# Editing a minibinder against a mycobacterial thioesterase domain protein

The target is a thioesterase domain-containing protein from Mycobacteriaceae: MPLLSVTQGQSEGTKMFGNEELHKSPVHKAMNMNVVEQKPGFAVLSMPLSEDVRGYYEGTIHGGMLATFADAACAWCLIGAYDMSNEFTVTTDMHVRYYRQPRGGPLRAEARMVHSGRVLLSAECTVLDVNDRVLIRSTATYTRNSTPGRGVATGEK

The starting design is an 81-residue minibinder: GSITPLQLLAVTDLIQRALGYPDFGDEDEDGYVIVPDVRIKAIGDNVVLASVKVTRAPDDDDDDEDAEVLFARTMIVRFEQ

Co-folded model of the target and the binder:
């Protein structure tokens, strides 16, 4: 039997949106981010230390990659606070404080929703290495937007 | 406006290069950590306001009052796309 299409990525039982949705952004896919846990108001993503995200020195991570990783985790923790079928969010503000470079991977980003309003959503995130070393702390604000009458963009015509 | 993942990456790279810190979160000779505090806000189509404040803090997770501000700057960055 050819192998069935497997859904083995749902070990936590309530992983509402997994890697397939995450990787619709080419940047998230290129950085090899993965969903570890997701539930309304909370998300954990992982990302390996690799040449694709390396900073200037060997074994480091580029500051922009850290920020992008935290932004993705923040966005993922907002799932459940809006309807992805009819709405989308965009990042409008981000604050990142960089503390340390990692001493080993993979990295994880732990994000928690702080505010959920009609227009504005916000979250905070901590990114840690494999030894629980805190690399960055961040907050991000998103605007909630209705998917416009661009029916072509939804692809179903 | 908004801030796309590519813009976020590009702005932080620009700040890092402009400040001469090849990688954020480095430790100096005395064991203090150099901590950039970066804020990025969309202010127009493909335009962001970016600010950075660099502090020197003790080598622990403590963000207490021992931190020293070394440098601060605000810039406007415009992207082609």
């Amino acid at each position: 039997m050819p192998l069935l299409s497997v859904t083995q990525g749902q070990s936590e039982g309530t992983k509402m949106f997994g890697n397939e949705e995450l990787h619709k952004s080419p940047v998230h896919k290129a950085m090899n981010m993965n969903v570890v846990e997701q539930k309304p108001g909370f998300a954990v993503l992982s990302m390996p230390l690799s040449e694709d995200v390396r900073g200037y020195y060997e074994g480091t991570i580029h500051g922009g990659m850290l920020a992008t990783f935290a932004d993705a985790a923040c966005a993922w923790c907002l799932i459940g606070a809006y309807d992805m079928s009819n709405e989308f969010t965009v990042t409008t503000d981000m604050h990142v404080r960089y503390y340390r470079q990692p001493r080993g991977g993979p990295l994880r980003a732990e994000a928690r929703m702080v505010h959920s309003g009609r227009v504005l959503l916000s979250a905070e995130c901590t990114v840690l290495d494999v030894n629980d070393r805190v690399l960055i702390r961040s907050t991000a604000t998103y605007t909630r937007n209705s998917t416009p009458g661009r029916g072509v963009a939804t692809g179903e015509k | 406006g908004s801030i796309t993942p590519l813009q976020l990456l590009a702005v932080t790279d620009l700040i890092q290069r402009a400040l001469g810190y090849p990688d954020f979160g480095d430790e100096d000779e005395d064991g203090y950590v150099i901590v950039p505090d970066v804020r990025i806000k969309a202010i127009g189509d493909n335009v962001v306001l970016a600010s950075v404040k660099v502090t020197r803090a003790p080598d622990d997770d403590d963000d207490d009052e021992d931190a020293e501000v070394l440098f601060a700057r605000t810039m406007i960055v415009r992207f082609e796309q």

The site on the target has three parts. A strand from Val90 to Tyr98 offers backbone hydrogen bonds to the binder's first strand. A helical surface, including Val27, Gly64, Met65 and Ala67, meets the binder's first helix. Target loops carrying Gly55 to Tyr57, Thr60 to His62 and Tyr99 to Gln101 complete the site.

Nothing here is measured in a lab: the structures and the effect of every edit are computed predictions. Each design is built from, and compared with, the best one so far, called the baseline.

## Design 1: P36A

P36A, in the binder's first strand, is predicted to be beneficial. Like proline, alanine rests against the target's Tyr98 and shares a backbone hydrogen bond with it. Farther along the strand, Asp37 and Lys41 gain contacts with the target's Arg97 and Asp93. Removing the rigid proline ring may let the strand settle more comfortably. This design becomes the baseline.

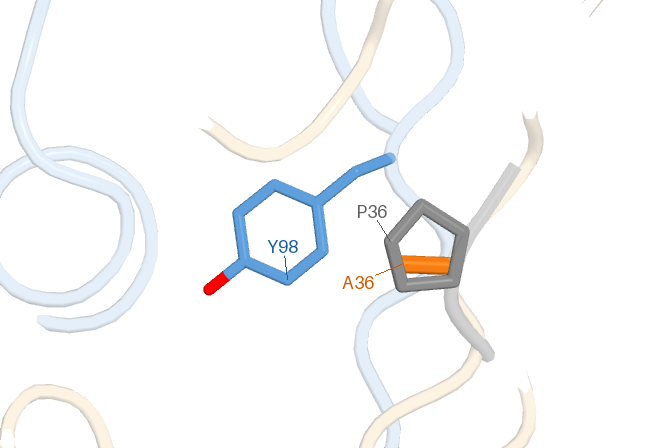
P36A beside the target's Tyr98, with the old side chain in gray, the new one in orange and the target in blue. These views use one predicted model apiece and draw its polar contacts as dashes; some don't hold up in repeat predictions, and the text doesn't count them.

## Design 2: L6K, T12I, D13P and A42F

With L6K, T12I, D13P and A42F together, predicted affinity decreases. In the binder's helix, Lys6 loses the target's Val27 and Pro13 loses the hydrogen bond to its His62. The binder shifts, and Ile12 and Phe42 find new contacts. Proline may distort the helix, but its share of the loss cannot be separated out.

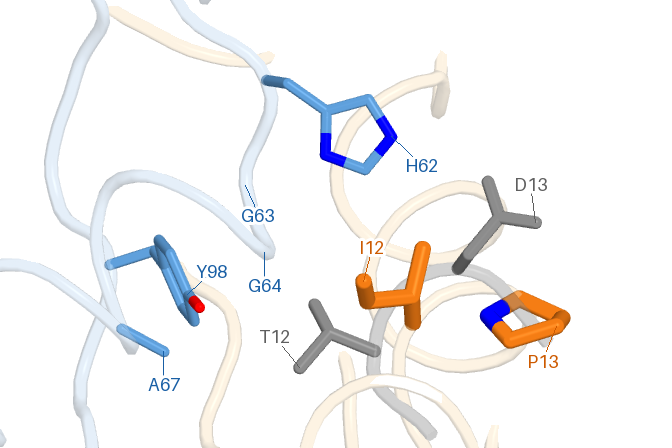
T12I and D13P near the target's His62, Gly63 and Gly64.

## Design 3: L9I

The helix edit L9I is expected to enhance affinity. Leucine touches the target's Gly64 and Met65, whereas isoleucine touches only Met65. The two side chains are equally large and differ in where they branch, so shape may matter, although the contacts do not explain the gain. Ile9 joins Ala36 in the baseline.

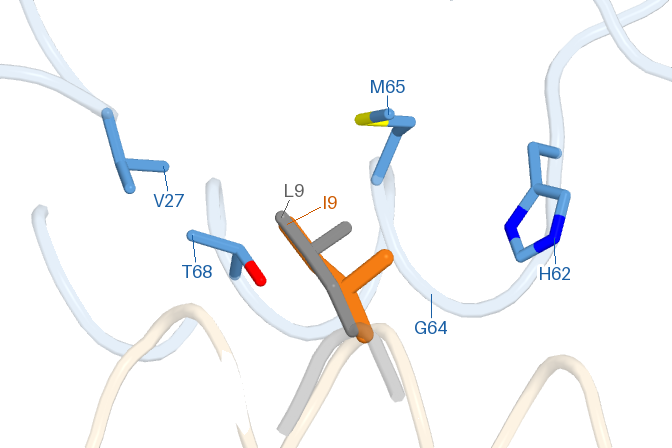
L9I among the target's Val27, Gly64, Met65 and Thr68.

## Design 4: P22I

P22I reduces predicted binding. Proline in this binder loop leans on the target's Tyr56, while isoleucine finds no lasting partner. Its neighbour Asp23 also loses contact with the target's Gly55 and Thr60, and a hydrogen bond to the Tyr57 backbone. Proline probably holds the loop in a shape that positions Asp23, and it stays.

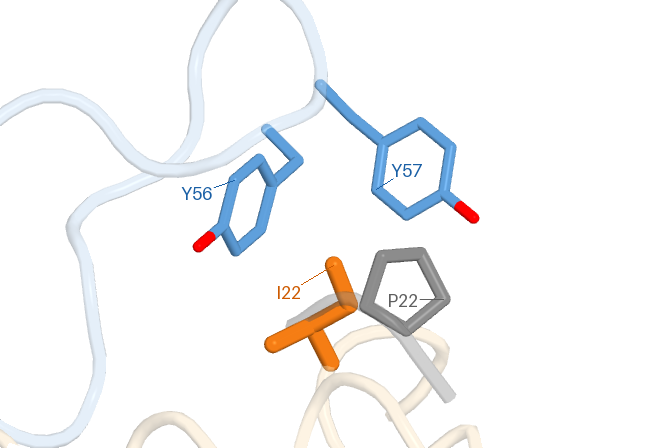
P22I beside the target's Tyr56 and Tyr57.

## Design 5: K41S

K41S, in the binder's strand, is predicted to be neutral. Lysine lies against the target's Asp93, and serine hydrogen-bonds to it instead, apparently an even trade. The baseline is unchanged.

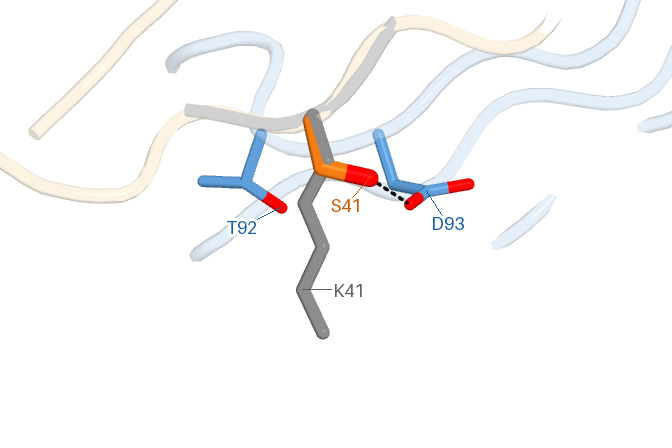
K41S with the target's Thr92 and Asp93.

## Design 6: D26L

Predicted binding is unchanged by D26L. This binder loop position gives up a backbone hydrogen bond with the target's Tyr99 and lays its new nonpolar side chain against Tyr57. The two effects may cancel, and the edit is not kept.

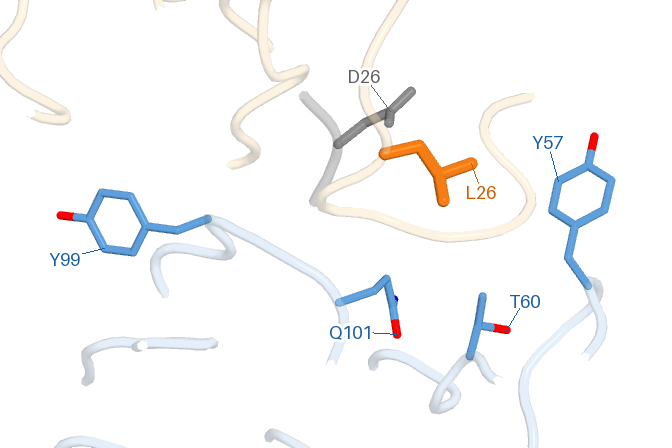
D26L near the target's Tyr57, Thr60, Tyr99 and Gln101.

## Design 7: I3L, L8A, G25I and D37S

Combining I3L, L8A, G25I and D37S is predicted to be strongly deleterious. In the binder's helix, Ala8 still reaches the target's Met94 but loses Ala67, Thr68 and Asp71. In the strand, Ser37 keeps the hydrogen bond to the target's His95 but lacks the charge for a salt bridge with Arg97. The binder's Leu3 retains its backbone bond, and Ile25 meets the target's Tyr57. Lost packing and lost charge are both plausible causes, and the baseline stands.

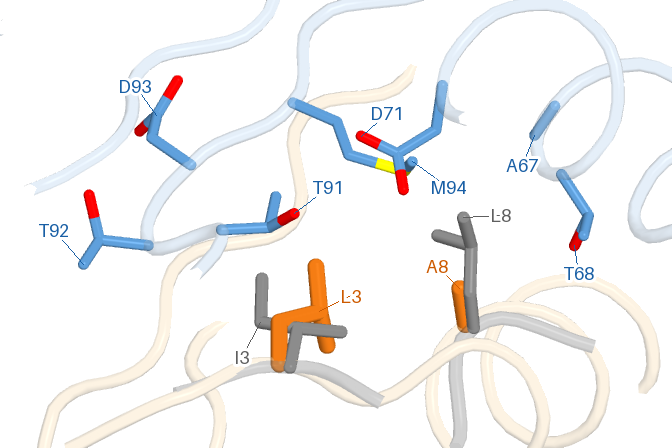
I3L and L8A with the target's Ala67, Thr68, Asp71, Thr91 and Met94.

## Design 8: L19S, D30P, K41S and D62P

When L19S, D30P, K41S and D62P are made together, predicted affinity increases. Pro62 brings a binder loop against the target's Tyr99. Nearby, the binder's Asp63 gains a salt bridge with the target's Arg97, and Asp59 a backbone hydrogen bond to the target's Arg100. Proline may steady this acidic loop beside the arginines.

Binder positions 19 and 30 have no consistent target contact before or after, and K41S was neutral alone. That makes D62P a tempting explanation, though no design isolates it. All four edits enter the baseline.

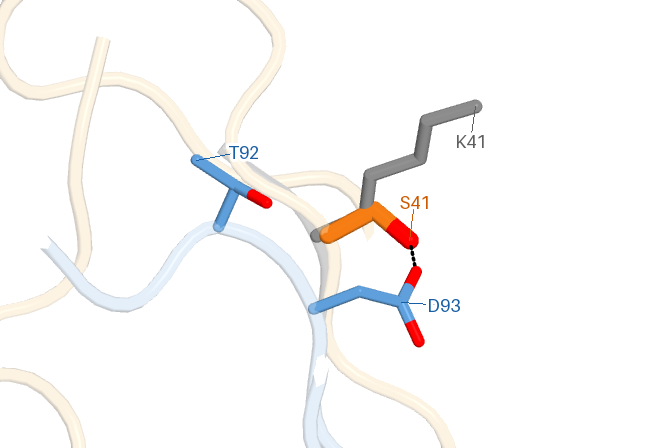
K41S next to the target's Thr92 and Asp93.

## Design 9: D13S

D13S is expected to leave affinity about where it is. Serine preserves the hydrogen bond from the binder's helix to the target's His62, suggesting that a small polar group suffices without a negative charge. The baseline keeps Asp13.

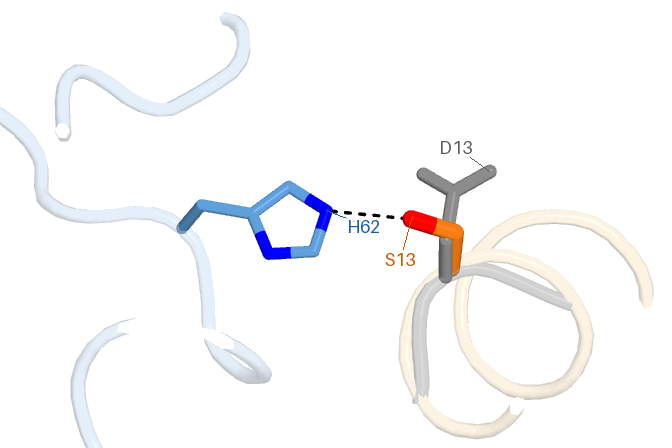
D13S beside the target's His62.

## Design 10: L6W

The edit L6W is predicted to be neutral. Leucine and tryptophan both sit against the target's Val27 from this helix position, and the larger ring finds no additional partner. Leu6 remains in the binder.

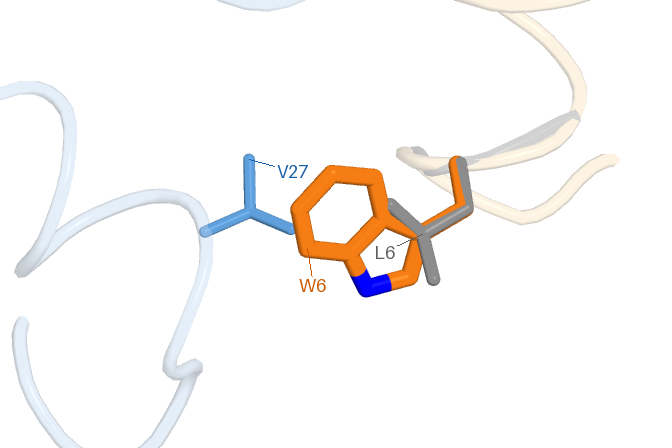
L6W beside the target's Val27.

## Design 11: L8V, Q16R, A36L and D59L

Predicted binding is reduced by L8V, Q16R, A36L and D59L. The binder's shorter Val8 only grazes the patch that leucine covered, and Leu59 loses both the salt bridge and the hydrogen bond to the target's Arg100. Binder residue 16 stays peripheral, while Leu36 keeps alanine's contacts. The losses at 8 and 59 seem the likeliest causes, and none of the edits is kept.

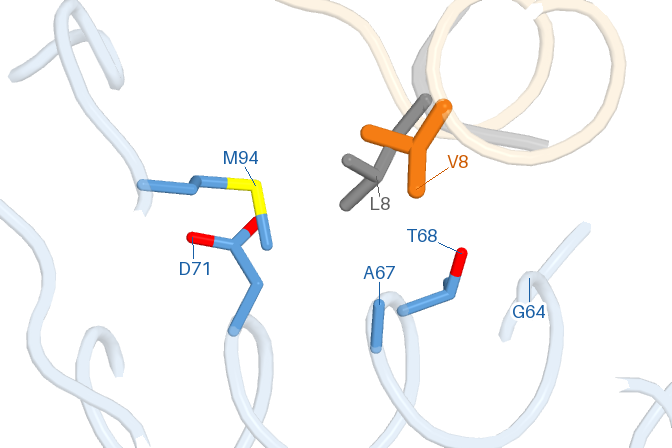
L8V among the target's Gly64, Ala67, Thr68 and Met94.

## Design 12: D26N

With D26N, predicted affinity holds steady. In this baseline, either side chain merely brushes the target's Tyr57, Thr60 and Gln101, so the charge at this loop position seems to matter little. The edit is set aside.

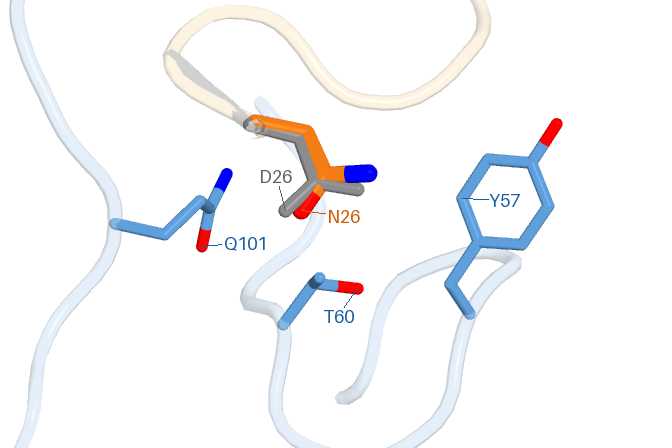
D26N near the target's Tyr57, Thr60 and Gln101.

## Design 13: S2Q, L8K, Q16N and D23M

S2Q, L8K, Q16N and D23M together are expected to reduce affinity sharply. The binder's Asp23 hydrogen-bonds to the target's Thr60 and to the backbone of Tyr56 and Tyr57. Methionine touches the same loop but makes none of these bonds. The binder's Lys8 gains a salt bridge with the target's Asp71 while leaving Ala67 and Thr68, and the helix loses its hold on the target's Val27. Binder positions 2 and 16 change little. Either D23M or L8K could account for much of the drop, and the baseline stands.

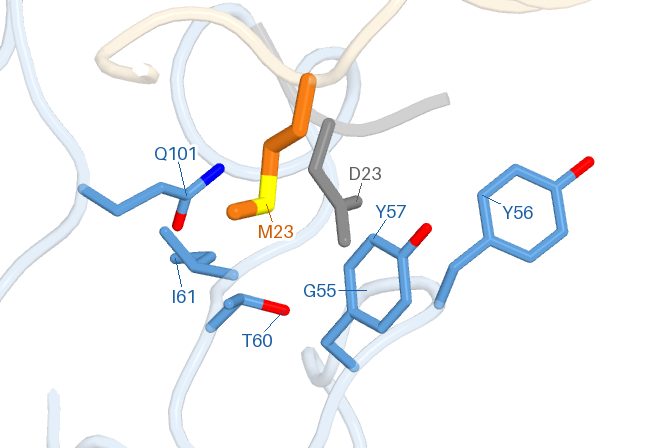
D23M with the target's Gly55, Tyr56, Tyr57 and Thr60.

## Design 14: A36G

A36G leaves predicted binding unchanged. Glycine keeps the backbone hydrogen bond with the target's Tyr98 but no longer nestles against that residue. This fits the idea that P36A helped by removing proline, with alanine's methyl group adding little. The baseline retains Ala36.

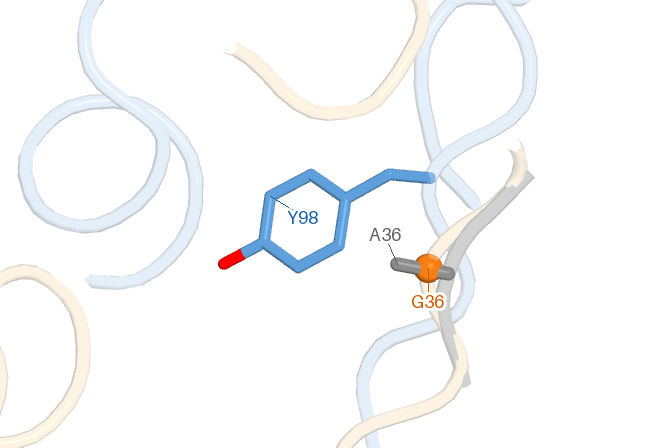
A36G beside the target's Tyr98.

## Design 15: D23P, D37P, R39A and A42T

With D23P, D37P, R39A and A42T, predicted affinity decreases steeply. The binder cannot be placed reliably on the target, so its new contacts are unknown. In the baseline, Asp23 grips the target's Tyr56 loop, Asp37 engages the target's His95 and Arg97, and Arg39 lies against that same histidine. Removing those side chains could be costly, as could proline in mid-strand, since it restricts the backbone and has no amide hydrogen. The edits are dropped.

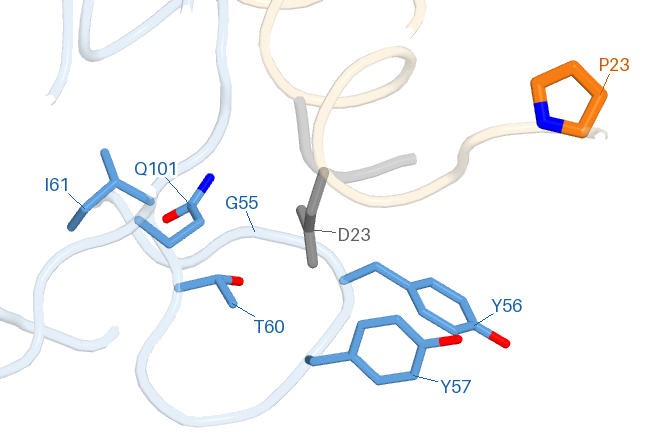
D23P laid onto the baseline's pose, near the target's Gly55, Tyr56, Tyr57 and Thr60.

## Design 16: I3N, G25Q, S41N and A42Q

The set I3N, G25Q, S41N and A42Q is predicted to be deleterious. Backbone hydrogen bonds disappear between binder position 3 and the target's Thr91, and between position 25 and the target's Gln101. In the strand, Asn41 touches the target's Asp93 without serine's hydrogen bond, while Gln42 keeps alanine's contacts. The loop edits may be responsible, but neither is tested alone. The baseline does not change.

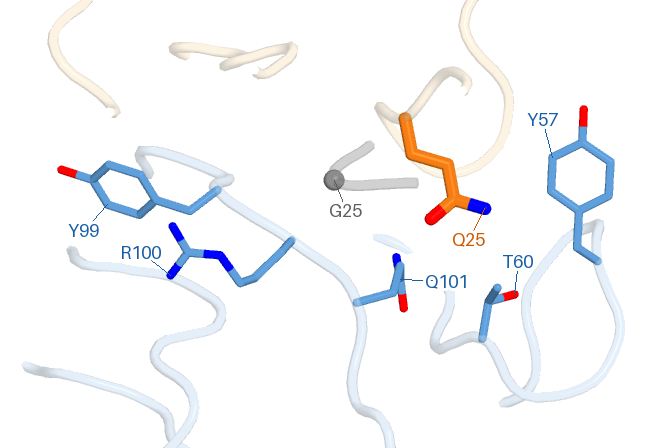
G25Q near the target's Tyr57, Thr60 and Gln101.

## Design 17: L6E, L8F, I9M and D59E

L6E, L8F, I9M and D59E are expected to reduce affinity as a group. In the binder's helix, Glu6 hardly reaches the target's Val27, Phe8 trades the target's Ala67 and Thr68 for Asp71, and Met9 adds a contact with the target's His62. The binder's Glu59 keeps the backbone hydrogen bond to the target's Arg100 but loses the salt bridge, despite having the same charge. Poorer fit in either region could explain the result, and the edits are not kept.

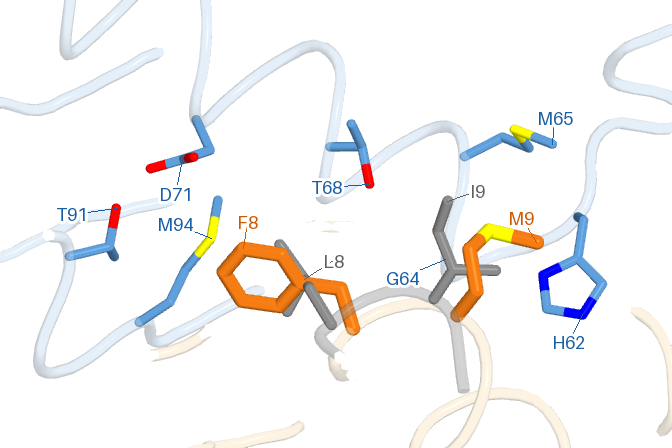
L8F and I9M with the target's His62, Met65, Asp71 and Met94.

## The best design

Design 8 is the best overall, with predicted binding greatly improved over the start. It carries L9I, L19S, D30P, P36A, K41S and D62P.

Its sequence is: GSITPLQLIAVTDLIQRASGYPDFGDEDEPGYVIVADVRISAIGDNVVLASVKVTRAPDDDPDDEDAEVLFARTMIVRFEQ

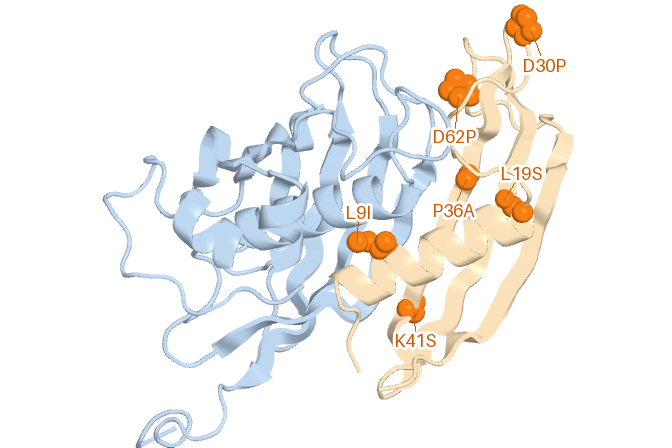
The whole complex, with the target in pale blue, the binder in pale orange and side chains that differ from the start as orange spheres.

## What this target wants from a binder

The predictions favor a binder strand whose positions 36, 38, 40 and 42 pair with the backbone of the target's Tyr98, Val96, Met94 and Thr92. Alanine or glycine suits position 36 better than proline, and aspartate at 37 complements the target's His95 and Arg97.

In and beside the binder's helix, they favor nonpolar side chains: Ile3 against the target's Thr92, leucine or tryptophan at 6 against its Val27, Leu8 against its Ala67, Thr68 and Met94, and Ile9 against its Met65. Aspartate or serine at 13 supplies a hydrogen bond to the target's His62.

In the binder's loops, they favor Pro22, Asp23 and Gly25 facing the target's Tyr56 loop and Gln101, and Asp59, Pro62 and Asp63 facing its Arg100, Tyr99 and Arg97. Binder positions 26 and 41 tolerate the single edits tried.

The clearest thing to avoid is isoleucine in place of Pro22, which lowers predicted affinity by itself. Every design that replaces the binder's Ile3, Leu8, Asp23, Gly25, Asp37, Ala42 or Asp59, or puts proline at 13, is also predicted to bind less well, although those warnings rest on combined edits.